A nanobody against S-adenosylmethionine tRNA ribosyltransferase

The target was S-adenosylmethionine tRNA ribosyltransferase from Betaproteobacteria, possibly a single domain of it: MDQIPLPPNAPALLAALLATRRPEASICPSELARVLAEQAGEPQAWRRWMPAAREAAVTLARLGRVRITQGAIERSPDEPMRGAIRIRRGPGFESL

The starting nanobody, numbered sequentially along its chain, was: QVQLVESGGGSVQAGGSLRLSCAASGSTVNLMVMGWYRQAPGKQRELVAAIASGGNTKYADFVKGRFTISRDNAKNTVYLQMNSLKPEDTAVYYCKASLTFSSGSEGDYAYWGQGTQVTVSS

Here is the predicted structure of the unmutated complex.
């Protein structure tokens, strides 16, 4: 399966999506994937956008803008992450 | 914050045309789906047309090819070209900005303009 490249605005969309939630809330990468797919006109194919959504999370986590968690554990954006993750606002989060 | 200002409304005879504009400001507006909704007196607000930042569009069934939505990302402006207007099109037209085409998503947030009146006379 060919991986879709990270769209240039996917990290900005992730930040915008988190800004629509309560500050303490977390989201799953699939929530961003569904936004990306709907805007691209292919809402049924949202799973193809999962790698882009996860990579957007890594991008913002490296900037300190989000945190990536699995259960109670915060994961480093510089290490491989397998399995389900949650994305939360980080210390450097900026409301849009 | 996203702010939306509509213009281009007015009165026109049936069969005529109008072009609505919605000027948007805000740091995230170029990422959003922009659209037009309308509300006639005593009726619920309903979708007319919407367009994603990448150009994908959605139209209500009642449009039937009479209206065309477009956007100019450099100017952060969305347009609704309204042709073959009917008295039934009389309403206040509102500009909306949101992350998706639908309002069904949990936690979806939308920004609304103040509205512009369109009146179509017989």
């Amino acid at each position: 399966m060919d991986q879709i490249p990270l769209p240039p605005n996917a990290p900005a969309l992730l930040a915008a999506l988190l800004a629509t939630r309560r500050p303490e809330a977390s989201i799953c990468p699939s929530e961003l994937a569904r936004v990306l797919a709907e805007q691209a006109g292919e809402p049924q194919a949202w799973r193809r956008w999962m790698p882009a959504a996860r990579e957007a999370a890594v991008t913002l986590a490296r900037l300190g803008r989000v945190r990536i968690t699995q259960g109670a554990i915060e994961r480093s954006p510089d290490e491989p992450m397998r399995g389900a993750i949650r994305i939360r606002r980080g210390p450097g989060f900026e409301s849009l | 914050q996203v702010q939306l200002v509509e213009s281009g409304g007015g009165s026109v005879q049936a069969g005529g045309s109008l072009r609505l504009s919605c000027a948007a400001s805000g740091s995230t507006v170029n990422l959003m789906v922009m659209g037009w909704y309308r509300q006639a007196p005593g009726k619920q607000r309903e979708l007319v047309a919407a367009i994603a930042s990448g150009g994908n569009t959605k139209y209500a069934d009642f449009v039937k090819g009479r209206f065309t939505i477009s956007r100019d990302n450099a100017k952060n402006t969305v347009y609704l070209q309204m042709n073959s207007l009917k008295p039934e099109d009389t309403a206040v037209y509102y500009c909306k900005a949101s992350l998706t085409f639908s309002s069904g998503s949990e936690g979806d947030y939308a920004y609304w303009g103040q509205g512009t009146q369109v009146t179509v006379s017989s």

All structures and binding outcomes here are computed predictions, with no affinity measurements behind them.

In the first round, F101L+S102N+G107L reduced predicted binding relative to the starting design, the initial incumbent. In the binder's CDR3, Phe101 and Ser102 had made backbone hydrogen bonds to the target's Glu38, Phe101 also lay against it, and Gly107 grazed target Arg21. The variant could not be placed reliably, and no one mutation could be blamed.

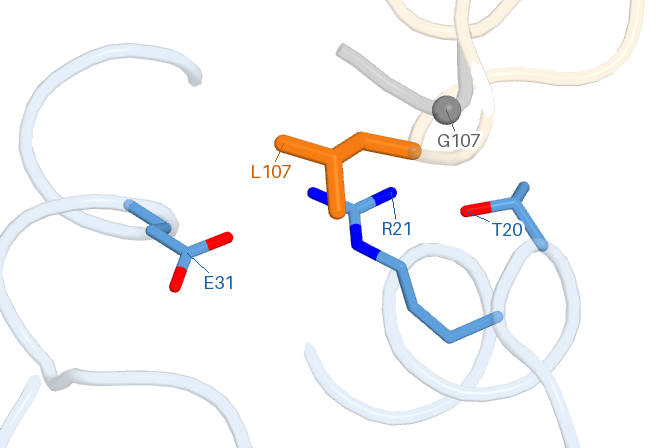
G107L, overlaid on the earlier pose near target Thr20, Arg21 and Glu31, with the old side chain gray, the new one orange and target residues blue. These views use one predicted model apiece and draw its polar contacts as dashes; the text counts only contacts that most of the models share.

T28S+S53G+S102L also scored below the incumbent. The binder's Thr28 in CDR1 had rested on target Leu96, and Ser53 in CDR2 had brushed target Gln39. Both were shortened, while Ser102, bonded to Glu38, became bulky and hydrophobic. No dependable model showed which change mattered.

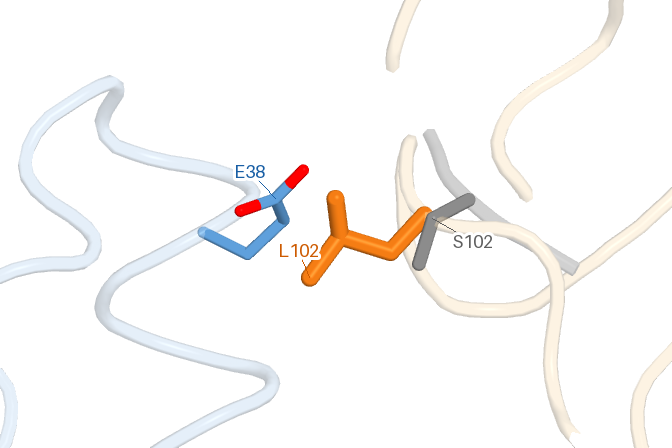
S102L beside target Glu38.

S27M alone lowered predicted affinity and left the binding mode uncertain. The binder's Ser27 had made only glancing contact with target Leu96, which hardly explained the loss. A long, nonpolar side chain may have suited this part of CDR1 poorly.

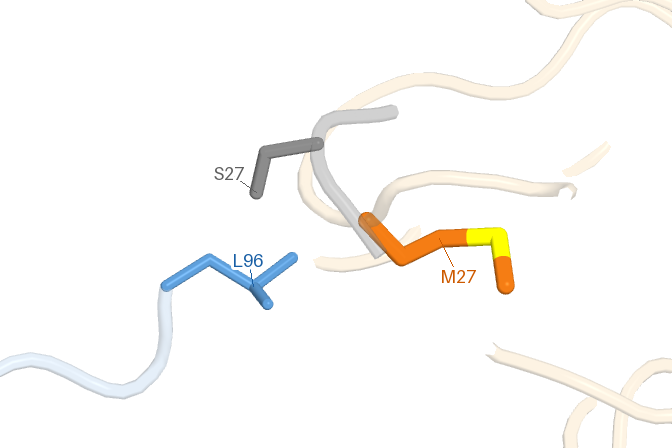
S27M beside target Leu96.

With L99A+G107E, predicted binding was reduced. The binder's Leu99 had covered Ala16 and Leu17 on a target helix while its backbone bonded to Gln39. Alanine would give up most of that hydrophobic cover, perhaps outweighing any attraction between the new glutamate and target Arg21, but no clear pose supported either idea.

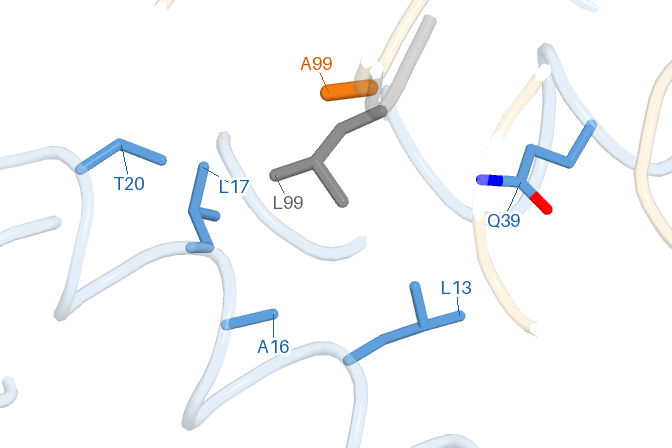
L99A, overlaid on the earlier pose near target Ala16, Leu17 and Gln39.

S27A+F101N scored below the incumbent, without a settled pose. It removed the binder's hydroxyl near target Leu96 and replaced the ring against Glu38 with a small amide. Asparagine could in principle keep the backbone hydrogen bond, but offered much less surface for packing.

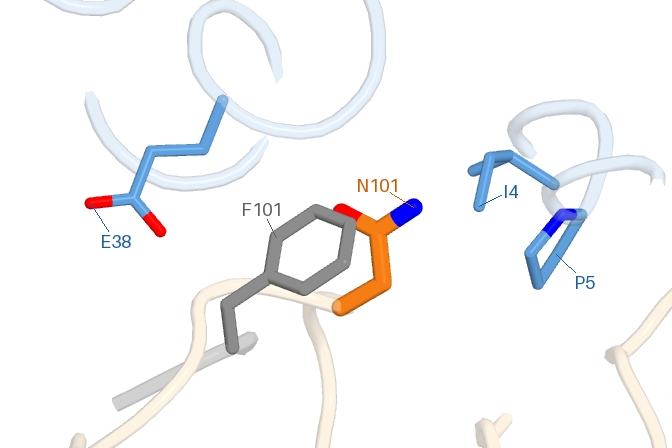
F101N with target Ile4, Pro5 and Glu38.

Predicted affinity was lower for L31M+L99S. The binder's Leu31 had nestled against target Asn9, Ala12 and Leu13 and, like Leu99, bonded to Gln39 through its backbone. Making one leucine a flexible methionine and the other a small polar serine plausibly weakened the hydrophobic center of the interface, although the complex was too uncertain to inspect.

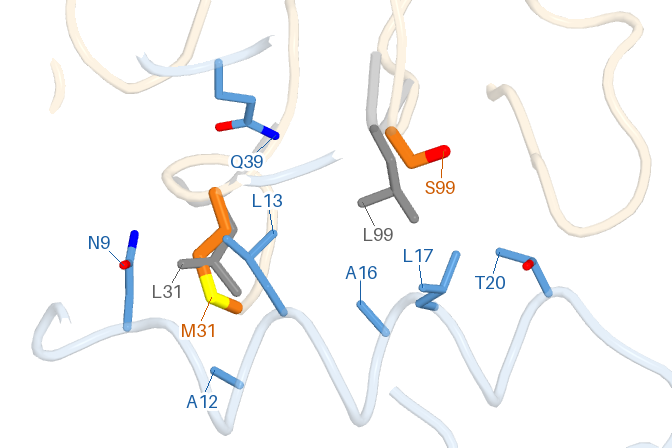
L31M+L99S, overlaid on the earlier pose near target Ala12, Leu13, Ala16, Leu17 and Gln39.

L31R by itself reduced predicted binding, and no trustworthy arrangement emerged. Arginine brought a long, charged side chain to the nonpolar patch at target Ala12 and Leu13, where burying a charge would probably be costly.

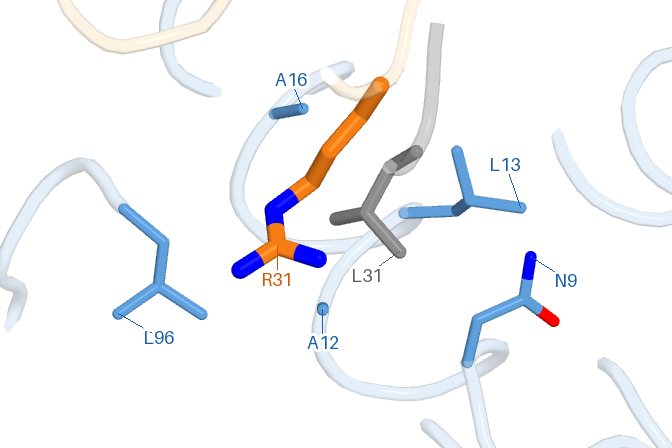
L31R among target Asn9, Ala12 and Leu13.

The next round, S53D+T100I+Y109F, scored below the incumbent. The binder's Thr100 had lain against target Val35 and Glu38, and Tyr109 against Thr20. Both lost their hydroxyls, while position 53 gained a charge near Gln39. With the pose unresolved, these effects could not be separated.

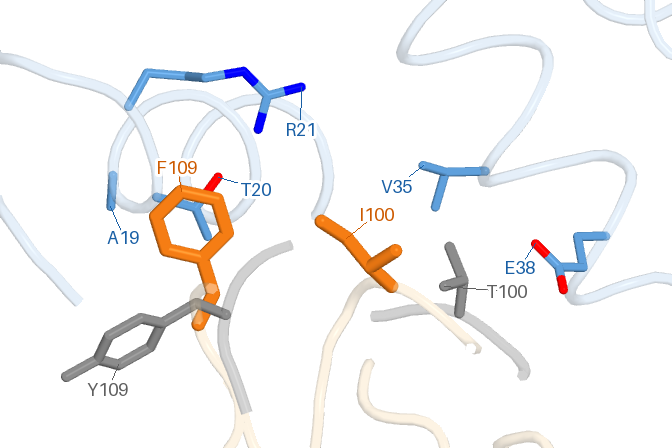
T100I+Y109F, overlaid on the earlier pose near target Thr20, Val35 and Glu38.

L31V+F101Y gave lower predicted affinity and no convincing complex. Valine shortened the binder's reach toward target Ala12 and Leu13, and tyrosine added a hydroxyl to the ring beside Glu38. Both mutations were conservative, suggesting that at least one position was sensitive to exact shape or polarity.

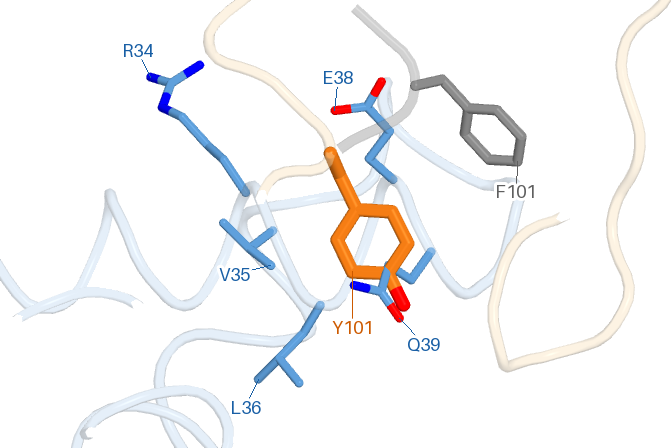
F101Y, overlaid on the earlier pose near target Val35, Glu38 and Gln39.

T28F+S103G improved predicted binding and became the incumbent. Where the binder's Thr28 had touched target Leu96, Phe28 lay across Ala16 and Ala19, whose small side chains leave a flat, nonpolar helix face suited to a ring. Position 103 had no lasting target contact before or after. The ring was the more visible explanation, but a contribution from glycine's flexibility could not be excluded.

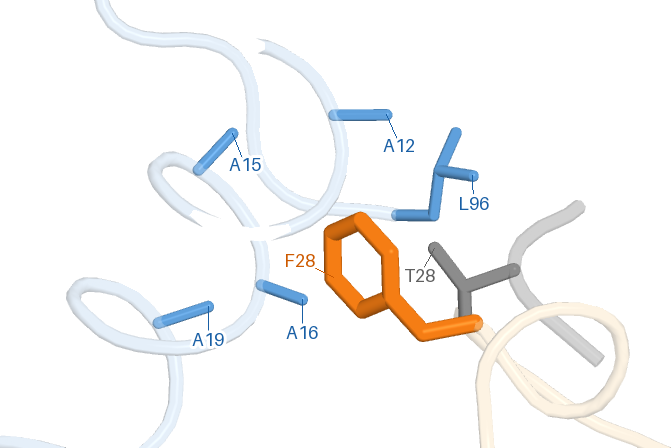
T28F with target Ala16, Ala19 and Leu96.

F28N+S53L+N56V left predicted binding essentially unchanged and was not adopted. The binder's Asn28 kept target Ala16 but traded Ala19 for Leu96, and Leu53 reached Pro8. In CDR2, Val56 exchanged asparagine's hydrogen bonds to the backbone of Gln39 and Ala40 for packing against Pro5 and Ala40. Gains and losses may have canceled.

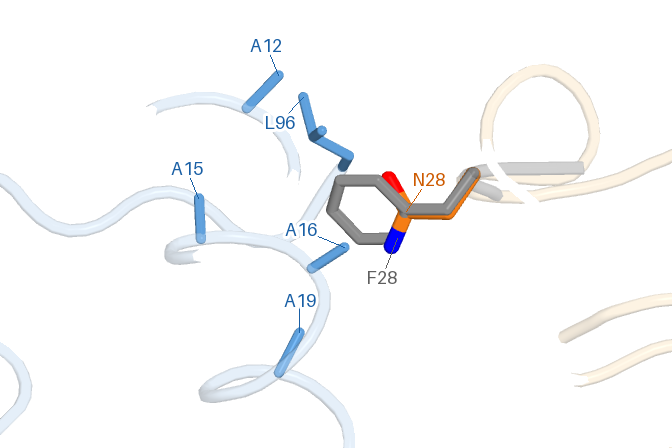
F28N with target Ala16, Ala19 and Leu96.

L31R, now tried in the Phe28 background, again scored below the incumbent and could not be positioned with confidence. The binder's Leu31 had still been touching target Ala12 and Leu13 and bonding to Gln39. The ring at position 28 evidently did not compensate for a charge on this patch.

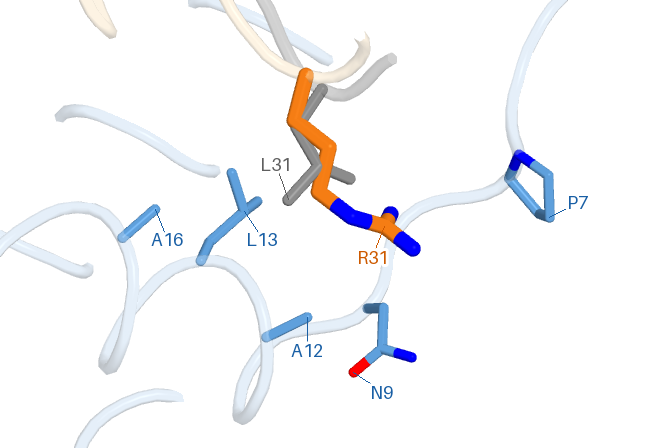
L31R near target Asn9, Ala12, Leu13 and Ala16.

Predicted affinity was higher with N56V alone, which was carried forward. The binder gave up Asn56's hydrogen bonds to the backbone of target Gln39 and Ala40, and valine settled against Ala40. Hydrogen bonds that merely replace bonds to water can be worth little, so a compact nonpolar contact may have been the better bargain. The result also suggested that F28N+S53L had offset a benefit in the earlier triple.

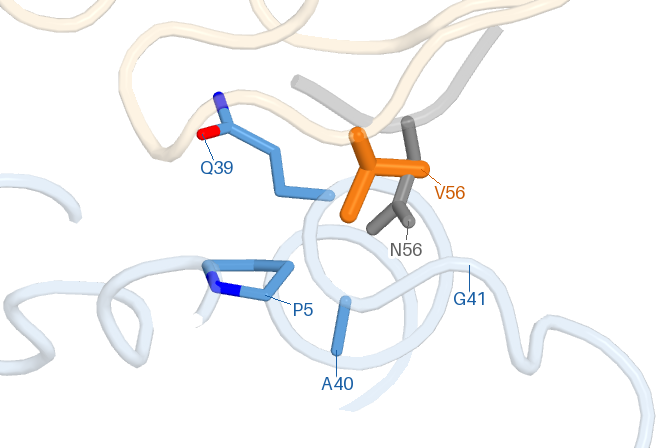
N56V beside target Gln39, Ala40 and Gly41.

A52S+G54V+G107I improved predicted binding and became the new incumbent. The binder's Ala52 had scarcely reached target Gln39, whereas Ser52 lay against it and hydrogen-bonded to its backbone. Val54 lost glycine's backbone bond with target Leu6 but packed against Pro8, and Ile107 bonded to Arg21 through its backbone. Nearby, the binder's Ser53 gained backbone and side-chain hydrogen bonds to Gln39, and Val56 reached Gly41. CDR2 appeared to sit more snugly, though no mutation could be credited alone.

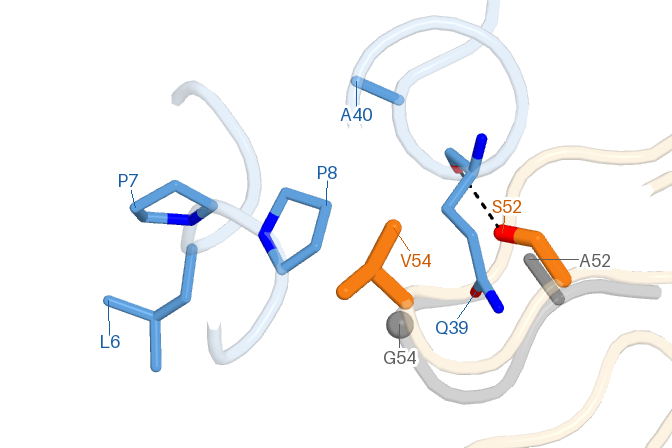
G54V+A52S with target Leu6, Pro8 and Gln39.

F101K scored far below the incumbent, leaving no credible pose. Lysine might seem a natural partner for target Glu38, but the binder's Phe101 had engaged that residue through packing and a backbone bond. The ring may have held CDR3 in a shape that a flexible, charged chain could not maintain.

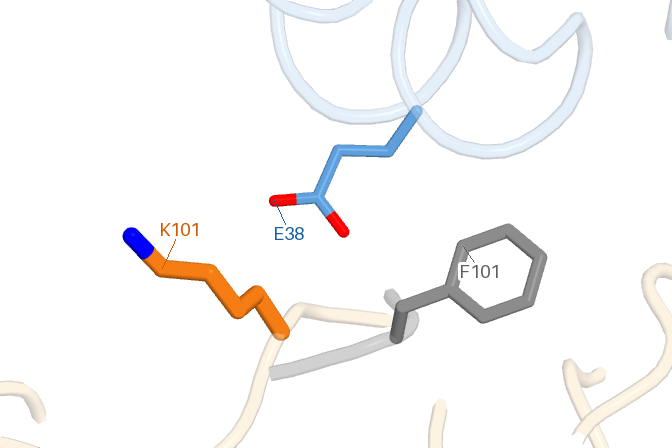
F101K, overlaid on the earlier pose beside target Glu38.

S53F sharply reduced predicted binding. The new ring touched target Pro8, Leu13 and Gln39, but the binder lost Ser53's hydrogen bonds to Gln39 as well as Val33's packing against it. Leucine had been tolerated here in a combination, before those bonds formed. Once they existed, added hydrophobic surface apparently could not repay their loss.

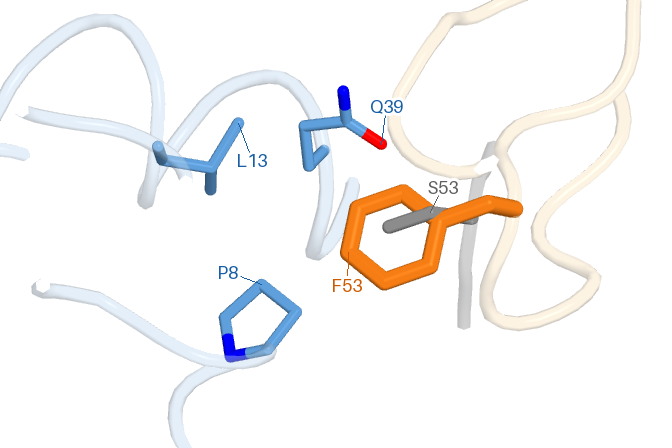
S53F with target Pro8, Leu13 and Gln39.

Predicted affinity was much lower for S27M+F28M+T100Q, whose placement was uncertain. By now the binder's Ser27 rested on target Leu96 and hydrogen-bonded to its backbone, a bond methionine's side chain could not supply. The variant also removed the ring over Ala16 and Ala19 and lengthened the residue against Val35 and Glu38. S27M had been unfavorable alone, but the shares of this loss were unknown.

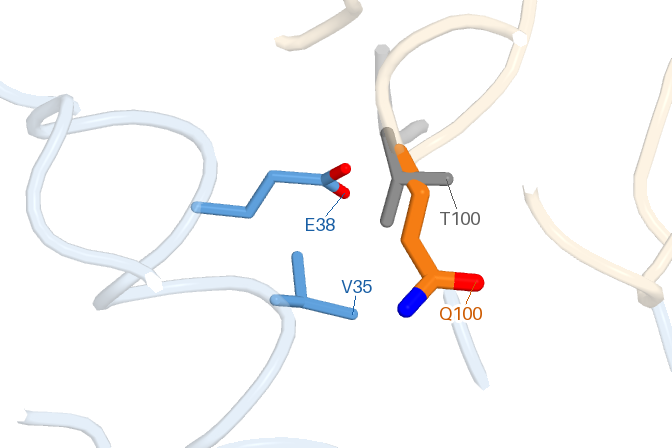
T100Q beside target Val35 and Glu38.

F101A greatly reduced predicted binding and yielded no reliable complex. Alanine retained the backbone that had bonded to target Glu38 and introduced no charge, so the missing ring was the likely cause. This agreed with the lysine result and with the unfavorable combinations carrying leucine, asparagine or tyrosine at the binder's position 101.

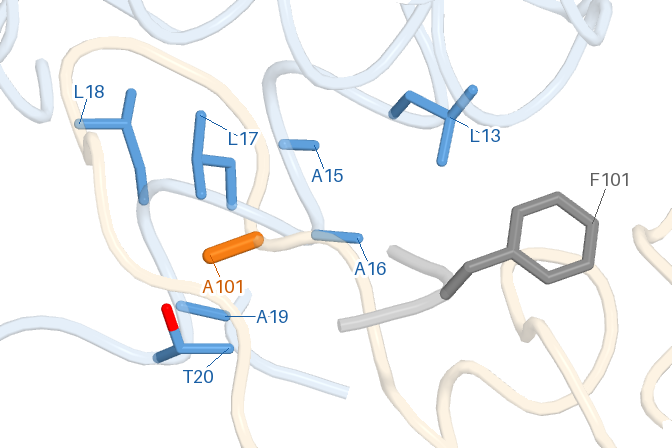
F101A, overlaid on the earlier pose, with target Leu13, Ala16, Leu17 and Thr20.

The best design overall carried T28F+A52S+G54V+N56V+S103G+G107I. It scored far above the starting nanobody and had a confidently predicted interface. Its sequence was: QVQLVESGGGSVQAGGSLRLSCAASGSFVNLMVMGWYRQAPGKQRELVAAISSVGVTKYADFVKGRFTISRDNAKNTVYLQMNSLKPEDTAVYYCKASLTFSGGSEIDYAYWGQGTQVTVSS

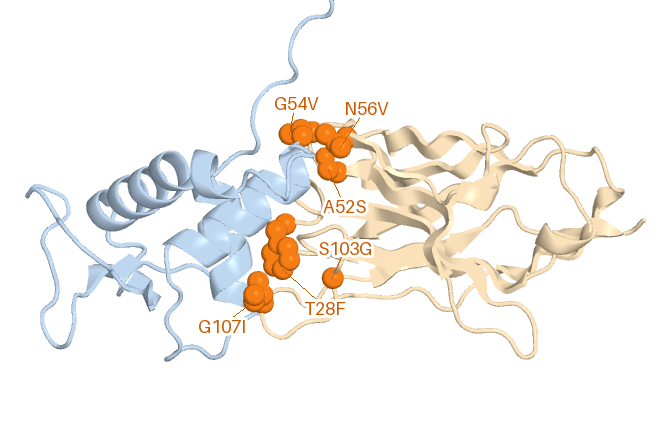
The whole final complex, with the target pale blue, the binder pale orange and side chains that differ from the start as orange spheres.

For this target, the predictions favored nonpolar cover on one helix and hydrogen bonds at the end of another. The binder's Leu31, Leu99 and Phe28 covered target Ala12, Leu13, Ala16, Leu17 and Ala19. Target Gln39 was the polar hub, held by the small hydroxyl residues Ser52 and Ser53 and the backbones of Leu31 and Leu99, with Val33 alongside. Thr100 and Phe101 met Glu38, and the ring at 101 had especially clear support from single mutations. Around the edges, the favored design placed valines at 54 and 56 against target Pro8, Ala40 and Gly41, serine at 27 against Leu96, and the backbone of Ile107 at Arg21.

The predictions argued against a positive charge at binder position 31, loss of the ring at 101, methionine at 27 and a bulky ring at 53 that displaced the bonds to Gln39. Shrinking Leu99 or replacing Thr100 also looked unfavorable, although those changes were only tried in combination.